# Variants of a nanobody modelled against a bacterial methyltransferase DNA-binding domain protein

The target was a bacterial methylated-DNA-[protein]-cysteine S-methyltransferase DNA binding domain-containing protein.

Target sequence: MIGPNFYERVYDFVRQVPRGQVVTYGQVAACLGAPRSSRAVGYALRALTADNDVPWHRVVNHRGQISPRYPAESPMLQRLLLEDEGVRFDTQSRIDLSVYRWHPEEAGM

Starting nanobody (VHH), numbered sequentially along the chain: QLQLVESGGGLVQAGGSMRLSCAASRNVVDAIVGWHRQAPGKQRELVAKIVDERTYYADSVKGRFTISRDNTKNTVYLQMNSLKVEDTAVYYCAAIDRYDYRQYWGQGTQVTVSS

All structures were computed, so every effect on binding is a prediction rather than a measurement.

## 1. K49V + I96F

In simulations of the complex, K49V + I96F was predicted to bind less favorably than the starting design, which remained the current lead. Binder K49 in CDR2 had lain against target L80 and formed a salt bridge with E83, while binder I96 in CDR3 had nestled against the target's helical L77, L80 and L81. The variant could not be placed reliably. Lost charge pairing, an oversized ring or both may have been responsible.

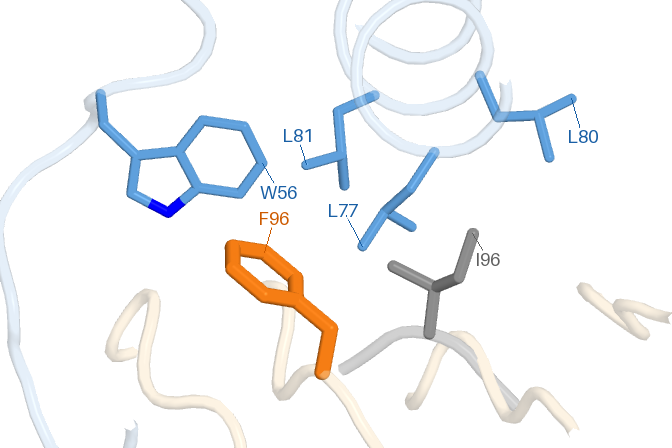
I96F beside target W56, L77, L80 and L81, with the old side chain in gray, the new one in orange and target residues in blue. The close-ups each come from a single predicted structure, whose polar contacts are dashed; the text goes by what most predictions agree on, which may be fewer bonds.

## 2. D52R + Q103M

With D52R + Q103M introduced, binding was predicted to stay about the same, and the pair was not kept. Binder D52 in CDR2 had sat near the like-charged target D84, whereas arginine found no lasting partner. In CDR3, M103 retained glutamine's contact with target L77 and added M76, which binder framework residues H36 and W105 also reached. These apparently helpful contacts did not explain the unchanged result.

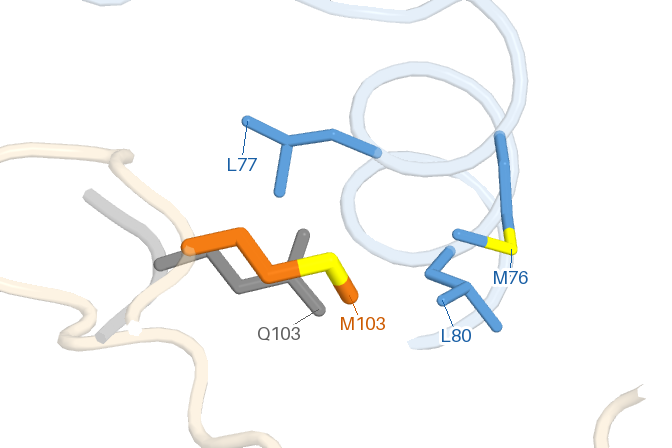
Q103M beside target M76, L77 and L80.

## 3. Y101M

Y101M was annotated as strongly affinity-reducing in the prediction. The binder's CDR3 tyrosine had rested against target loop residues D53, V54, P55 and H57 and helical L81. With methionine, no dependable binding geometry emerged, suggesting that a thin, flexible side chain could not replace a broad ring spanning loop and helix.

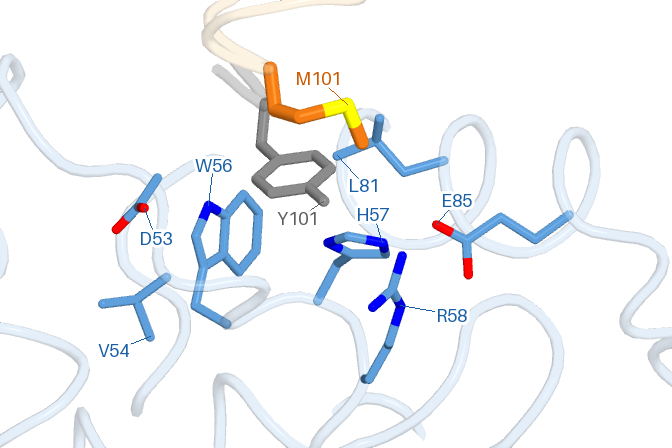
Y101M overlaid on the earlier design's pose, near target D53, V54, W56, H57 and L81.

## 4. Q103N

The Q103N variant was predicted to associate far less readily than the current lead. Binder Q103 had leaned on target L77, and the variant had no well-defined position on the target. Asparagine keeps the amide but is one methylene shorter, so it may have lacked the reach and nonpolar surface to cover the leucine.

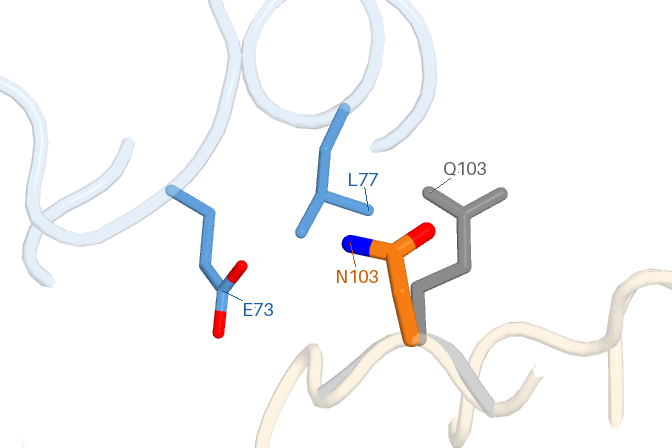
Q103N overlaid on the earlier design's pose, near target E73 and L77.

## 5. R102V

For R102V, the computed verdict was strongly destabilizing for binding. Binder R102 in CDR3 had contacted target loop residue A50, but the valine variant's placement was uncertain. A short, branched side chain probably could not reproduce arginine's reach, and losing a positive charge may also have mattered against this acidic site.

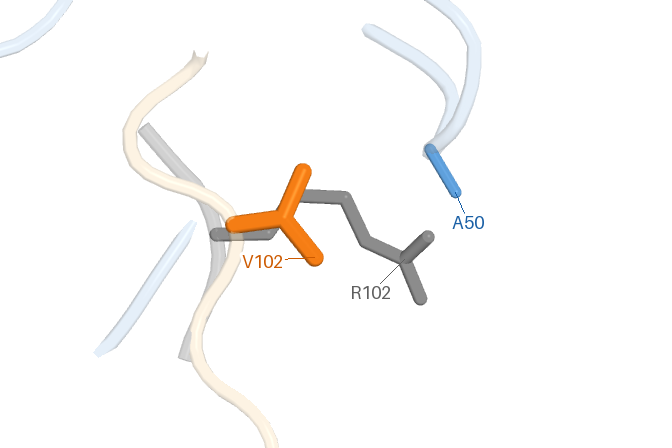
R102V overlaid on the earlier design's pose, near target A50.

## 6. R98Y + R102F

In simulations, R98Y + R102F was computed to bind far less favorably than the current lead. Binder R98 in CDR3 had formed a salt bridge with target D84, despite lying near the positive target R19, and binder R102 had touched target A50. No reliable complex was obtained. Aromatic rings offer bulk without positive charge, a plausible liability here, although the cost could not be divided between the changes.

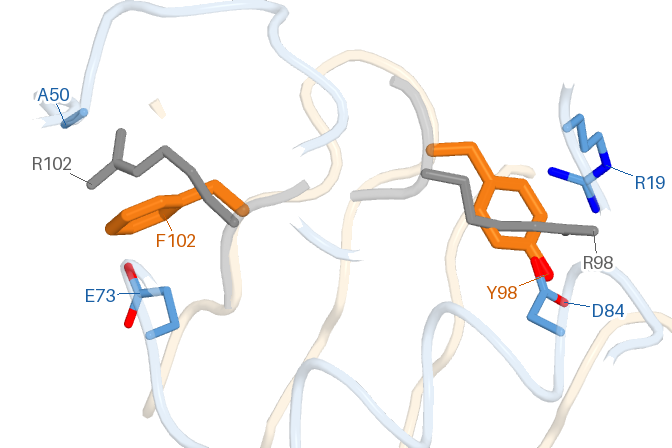
R98Y + R102F overlaid on the earlier design's pose, near target R19, A50, E73 and D84.

## 7. I96V

With I96V introduced, binding was expected to remain about the same, and the current lead kept isoleucine. Binder V96 still met target L77 and L81 but no longer reached L80. Valine preserves isoleucine's branching at the beta carbon while being a carbon smaller, so that extra reach appeared dispensable.

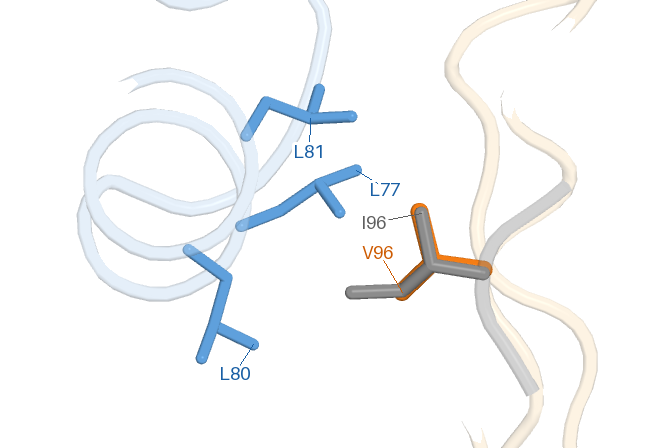
I96V beside target L77, L80 and L81.

## 8. R98H

The prediction marked R98H as strongly affinity-reducing. Binder R98 had paired with target D84, whereas the histidine variant settled into no clear orientation. Histidine is shorter and mostly uncharged at neutral pH. This single change suggested that the salt bridge was worth more than any relief from repulsion by target R19.

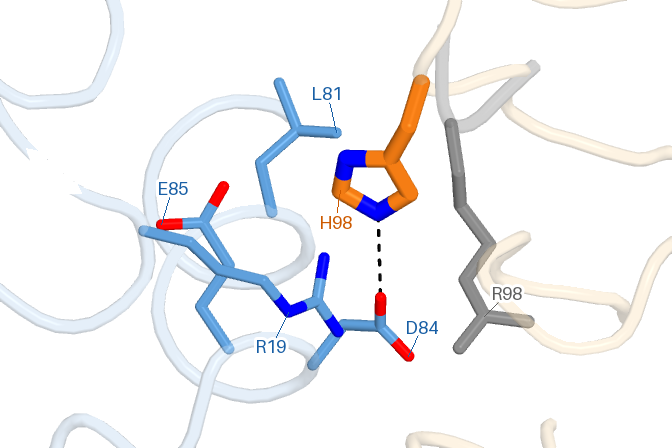
R98H beside target R19, L81, D84 and E85.

## 9. R98Y + Y101F

The R98Y + Y101F variant was modelled as associating much less readily than the current lead. Binder R98 had supplied a salt bridge to target D84, and binder Y101 had covered the target loop around P55. The new contacts could not be assigned with confidence. Because replacing R98 alone had already been costly, this design did not establish whether the tyrosine hydroxyl mattered.

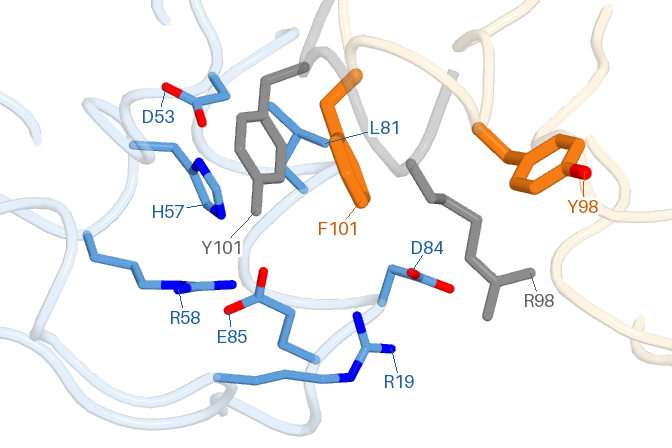
R98Y + Y101F overlaid on the earlier design's pose, near target R19, D53, H57, L81 and D84.

## 10. I96Y + R98N

The computed verdict on I96Y + R98N was strongly destabilizing for binding. Binder I96 had engaged target L77, L80 and L81, with binder R98 holding target D84 nearby. The variant gave no trustworthy bound arrangement. Tyrosine may have crowded the leucines, and neutral asparagine cannot form a salt bridge, but neither effect was isolated.

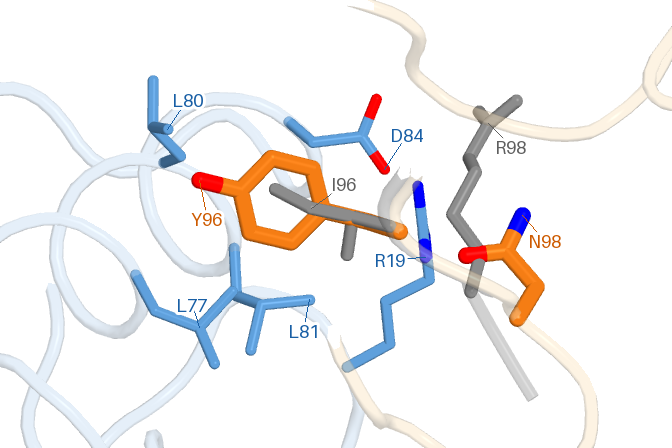
I96Y + R98N overlaid on the earlier design's pose, near target R19, L77, L80, L81 and D84.

## 11. Y99R + Q103M

In simulations, Y99R + Q103M was predicted to bind more favorably than the current lead and replaced it. Binder Y99 in CDR3 had made no persistent contact, whereas arginine brushed target N52 and D53, bringing positive charge toward an acidic loop. Binder M103 laid its flexible, nonpolar side chain against target M76 and L77, and binder H36 and W105 again reached target M76. Q103M had given no net gain alongside D52R, so either Y99R contributed here or D52R had masked a benefit earlier.

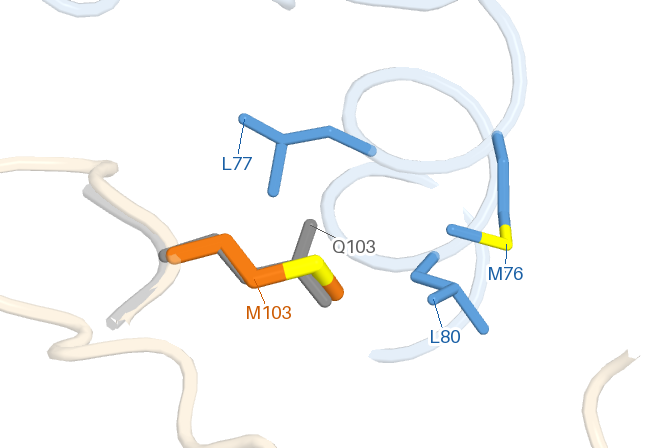
Q103M with target M76, L77 and L80.

## 12. I32P + R98G

With I32P + R98G introduced into the new lead, binding was predicted to weaken sharply. Both binder residues had engaged target D84, I32 by packing from CDR1 and R98 by charge pairing, and the variant could not be positioned with confidence. Besides removing those side chains, rigid proline and flexible glycine may each have disturbed the shape of their loops.

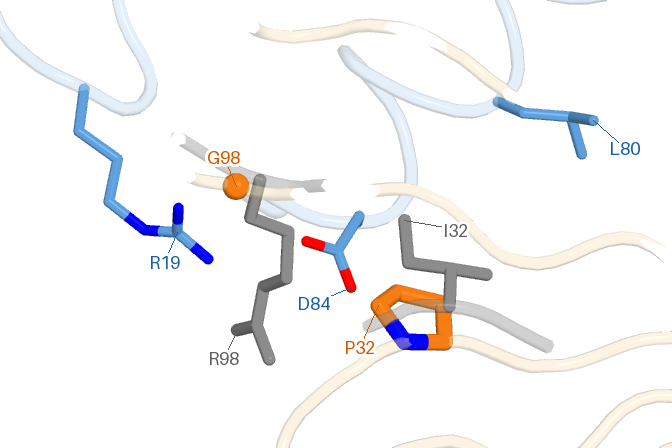
I32P + R98G beside target R19, L80 and D84.

## 13. R102E

R102E was annotated as strongly affinity-reducing in the model. In the current lead, binder R102 touched target A50 and also formed a salt bridge with target E73. The glutamate variant yielded no convincing complex. Charge reversal would be expected to turn that attraction into repulsion, and together with R102V it suggested a preference for a long, positive side chain.

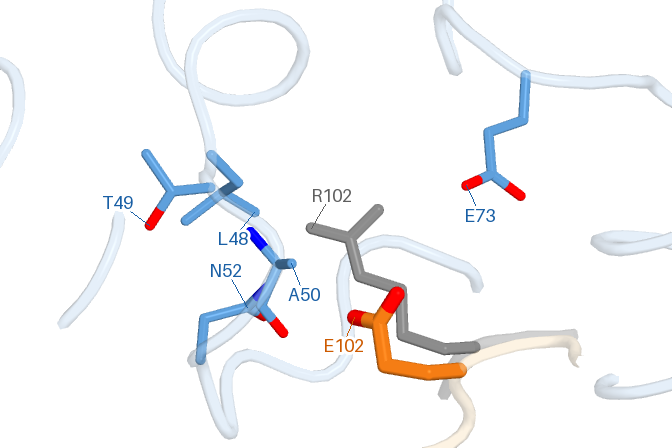
R102E overlaid on the earlier design's pose, near target T49, A50, N52 and E73.

## 14. Y101V

The Y101V variant was predicted to associate far less readily than the current lead. Binder Y101 had contacted target D53, V54, P55, W56, H57 and L81, while the valine variant's binding mode was unresolved. As with methionine, hydrophobic character alone seemed insufficient, pointing to a need for tyrosine's size and flat shape.

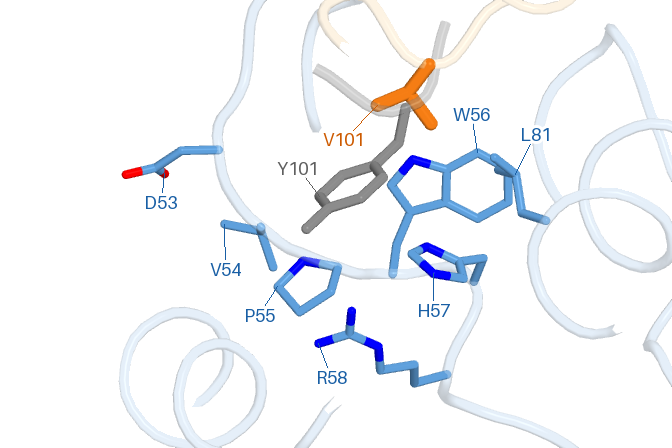
Y101V beside target D53, V54, P55, W56, H57 and L81.

## 15. Y56D

For Y56D, the computed verdict was stabilizing for binding, and the change was carried forward with Y99R + Q103M. Neither tyrosine nor aspartate at this binder CDR2 position touched the target consistently. The contacts therefore did not explain the gain, although an indirect effect on the binder's conformation was possible.

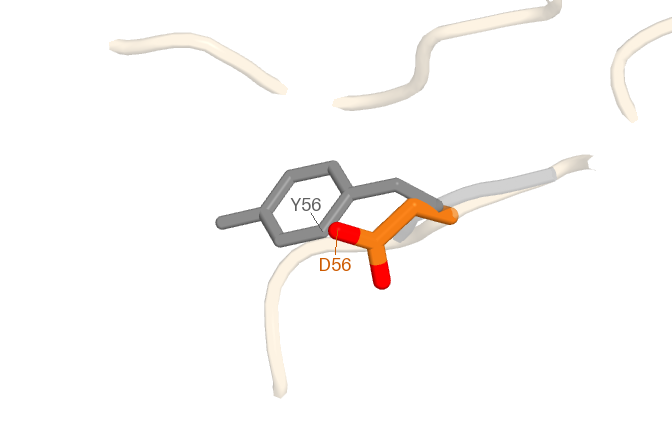
Y56D in the binder, with no target residue close enough to be drawn.

## 16. D100R

In simulations, the D100R variant was predicted to bind more favorably and became the current lead. Binder D100 in CDR3 had only grazed target N52, and arginine made similarly light contact with target D51, N52 and D53. No salt bridge appeared, so the benefit may have come from a better general charge match with this acidic loop.

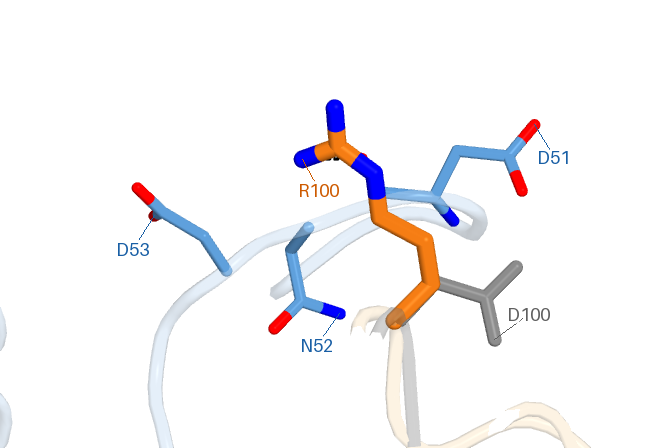
D100R beside target D51, N52 and D53.

## 17. R100H

With R100H introduced, binding was predicted to stay about the same, and the current lead retained arginine. Binder H100 settled against target D51, replacing arginine's glancing contacts with target D51, N52 and D53. That a largely neutral residue did about as well suggested that the preceding gain owed more to removing aspartate than to adding positive charge, although closer packing could have compensated.

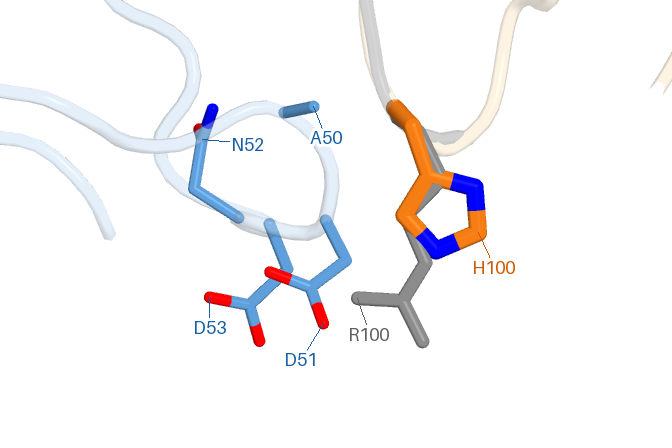
R100H beside target A50, D51, N52 and D53.

## 18. I96M

The prediction classed I96M as strongly affinity-reducing. Binder M96 still lay against target L77 and L80 but lost isoleucine's contact with L81. Valine, in an earlier background, had kept target L81 and given up L80 at no evident cost. The comparison suggested that L81 was the more important partner and that a compact, beta-branched side chain met it best.

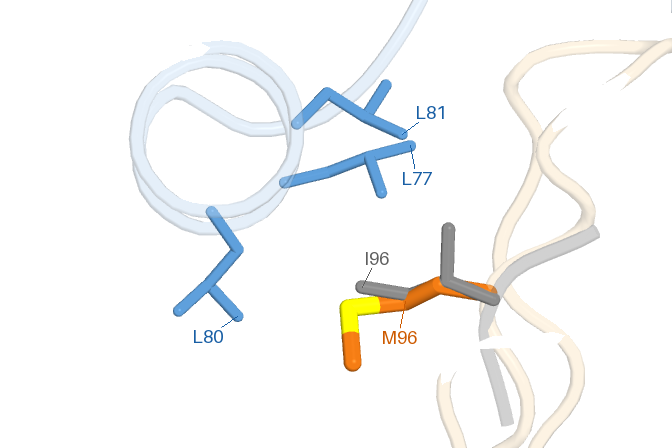
I96M beside target L77, L80 and L81.

## 19. I96F + R100T

The I96F + R100T variant was expected to associate much less readily than the current lead. Binder I96 had fitted against target L77, L80 and L81, and binder R100 had skimmed the target loop around N52. No secure placement was found for the variant. Every design with an aromatic residue at binder position 96 had fared worse, consistent with crowding, but each carried a second change, and a cost from threonine could not be excluded.

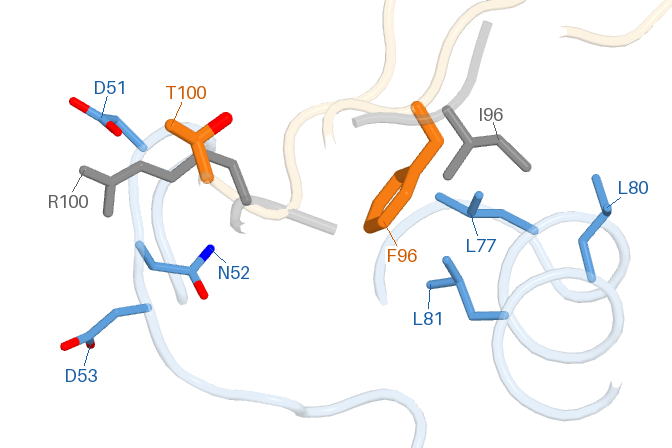
I96F + R100T beside target D51, N52, D53, L77, L80 and L81.

## Final design and predicted preferences of the target

The best design overall was design 16, which carried Y56D + Y99R + D100R + Q103M. It was predicted to bind far more favorably than the starting nanobody, with a confidently modelled interface.

Final sequence: QLQLVESGGGLVQAGGSMRLSCAASRNVVDAIVGWHRQAPGKQRELVAKIVDERTDYADSVKGRFTISRDNTKNTVYLQMNSLKVEDTAVYYCAAIDRRRYRMYWGQGTQVTVSS

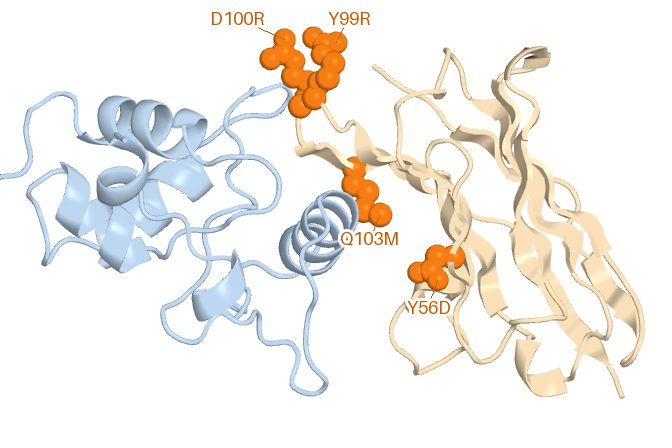
The whole final complex, with the target in pale blue, the binder in pale orange and the side chains that differ from the start as orange spheres.

The predictions favored closely fitted hydrophobic side chains against the target's helical M76, L77, L80 and L81. Binder position 96 suited isoleucine or valine, and position 101 suited tyrosine, which linked target L81 to the loop from D53 to H57. Binder M103 covered target L77 while binder H36 and W105 met target M76, although the benefit of Q103M was never isolated.

Around this patch, the predictions favored positive residues facing the target's acids. Binder R98 and R54 formed salt bridges with target D84, against which binder I32 also rested, and binder K49 paired with target E83. Arginine was preferred at binder position 102, beside target A50. Near target D51 and D53, arginine or histidine served at binder position 100, and arginine was accommodated at 99. Aspartate at binder position 56 was favored for reasons the contacts did not reveal.

The predictions argued against replacing binder R98, Y101 or R102 with any residue tried singly, shortening position 103 to asparagine, placing methionine or probably an aromatic ring at 96, and presenting negative charge at 100 or 102.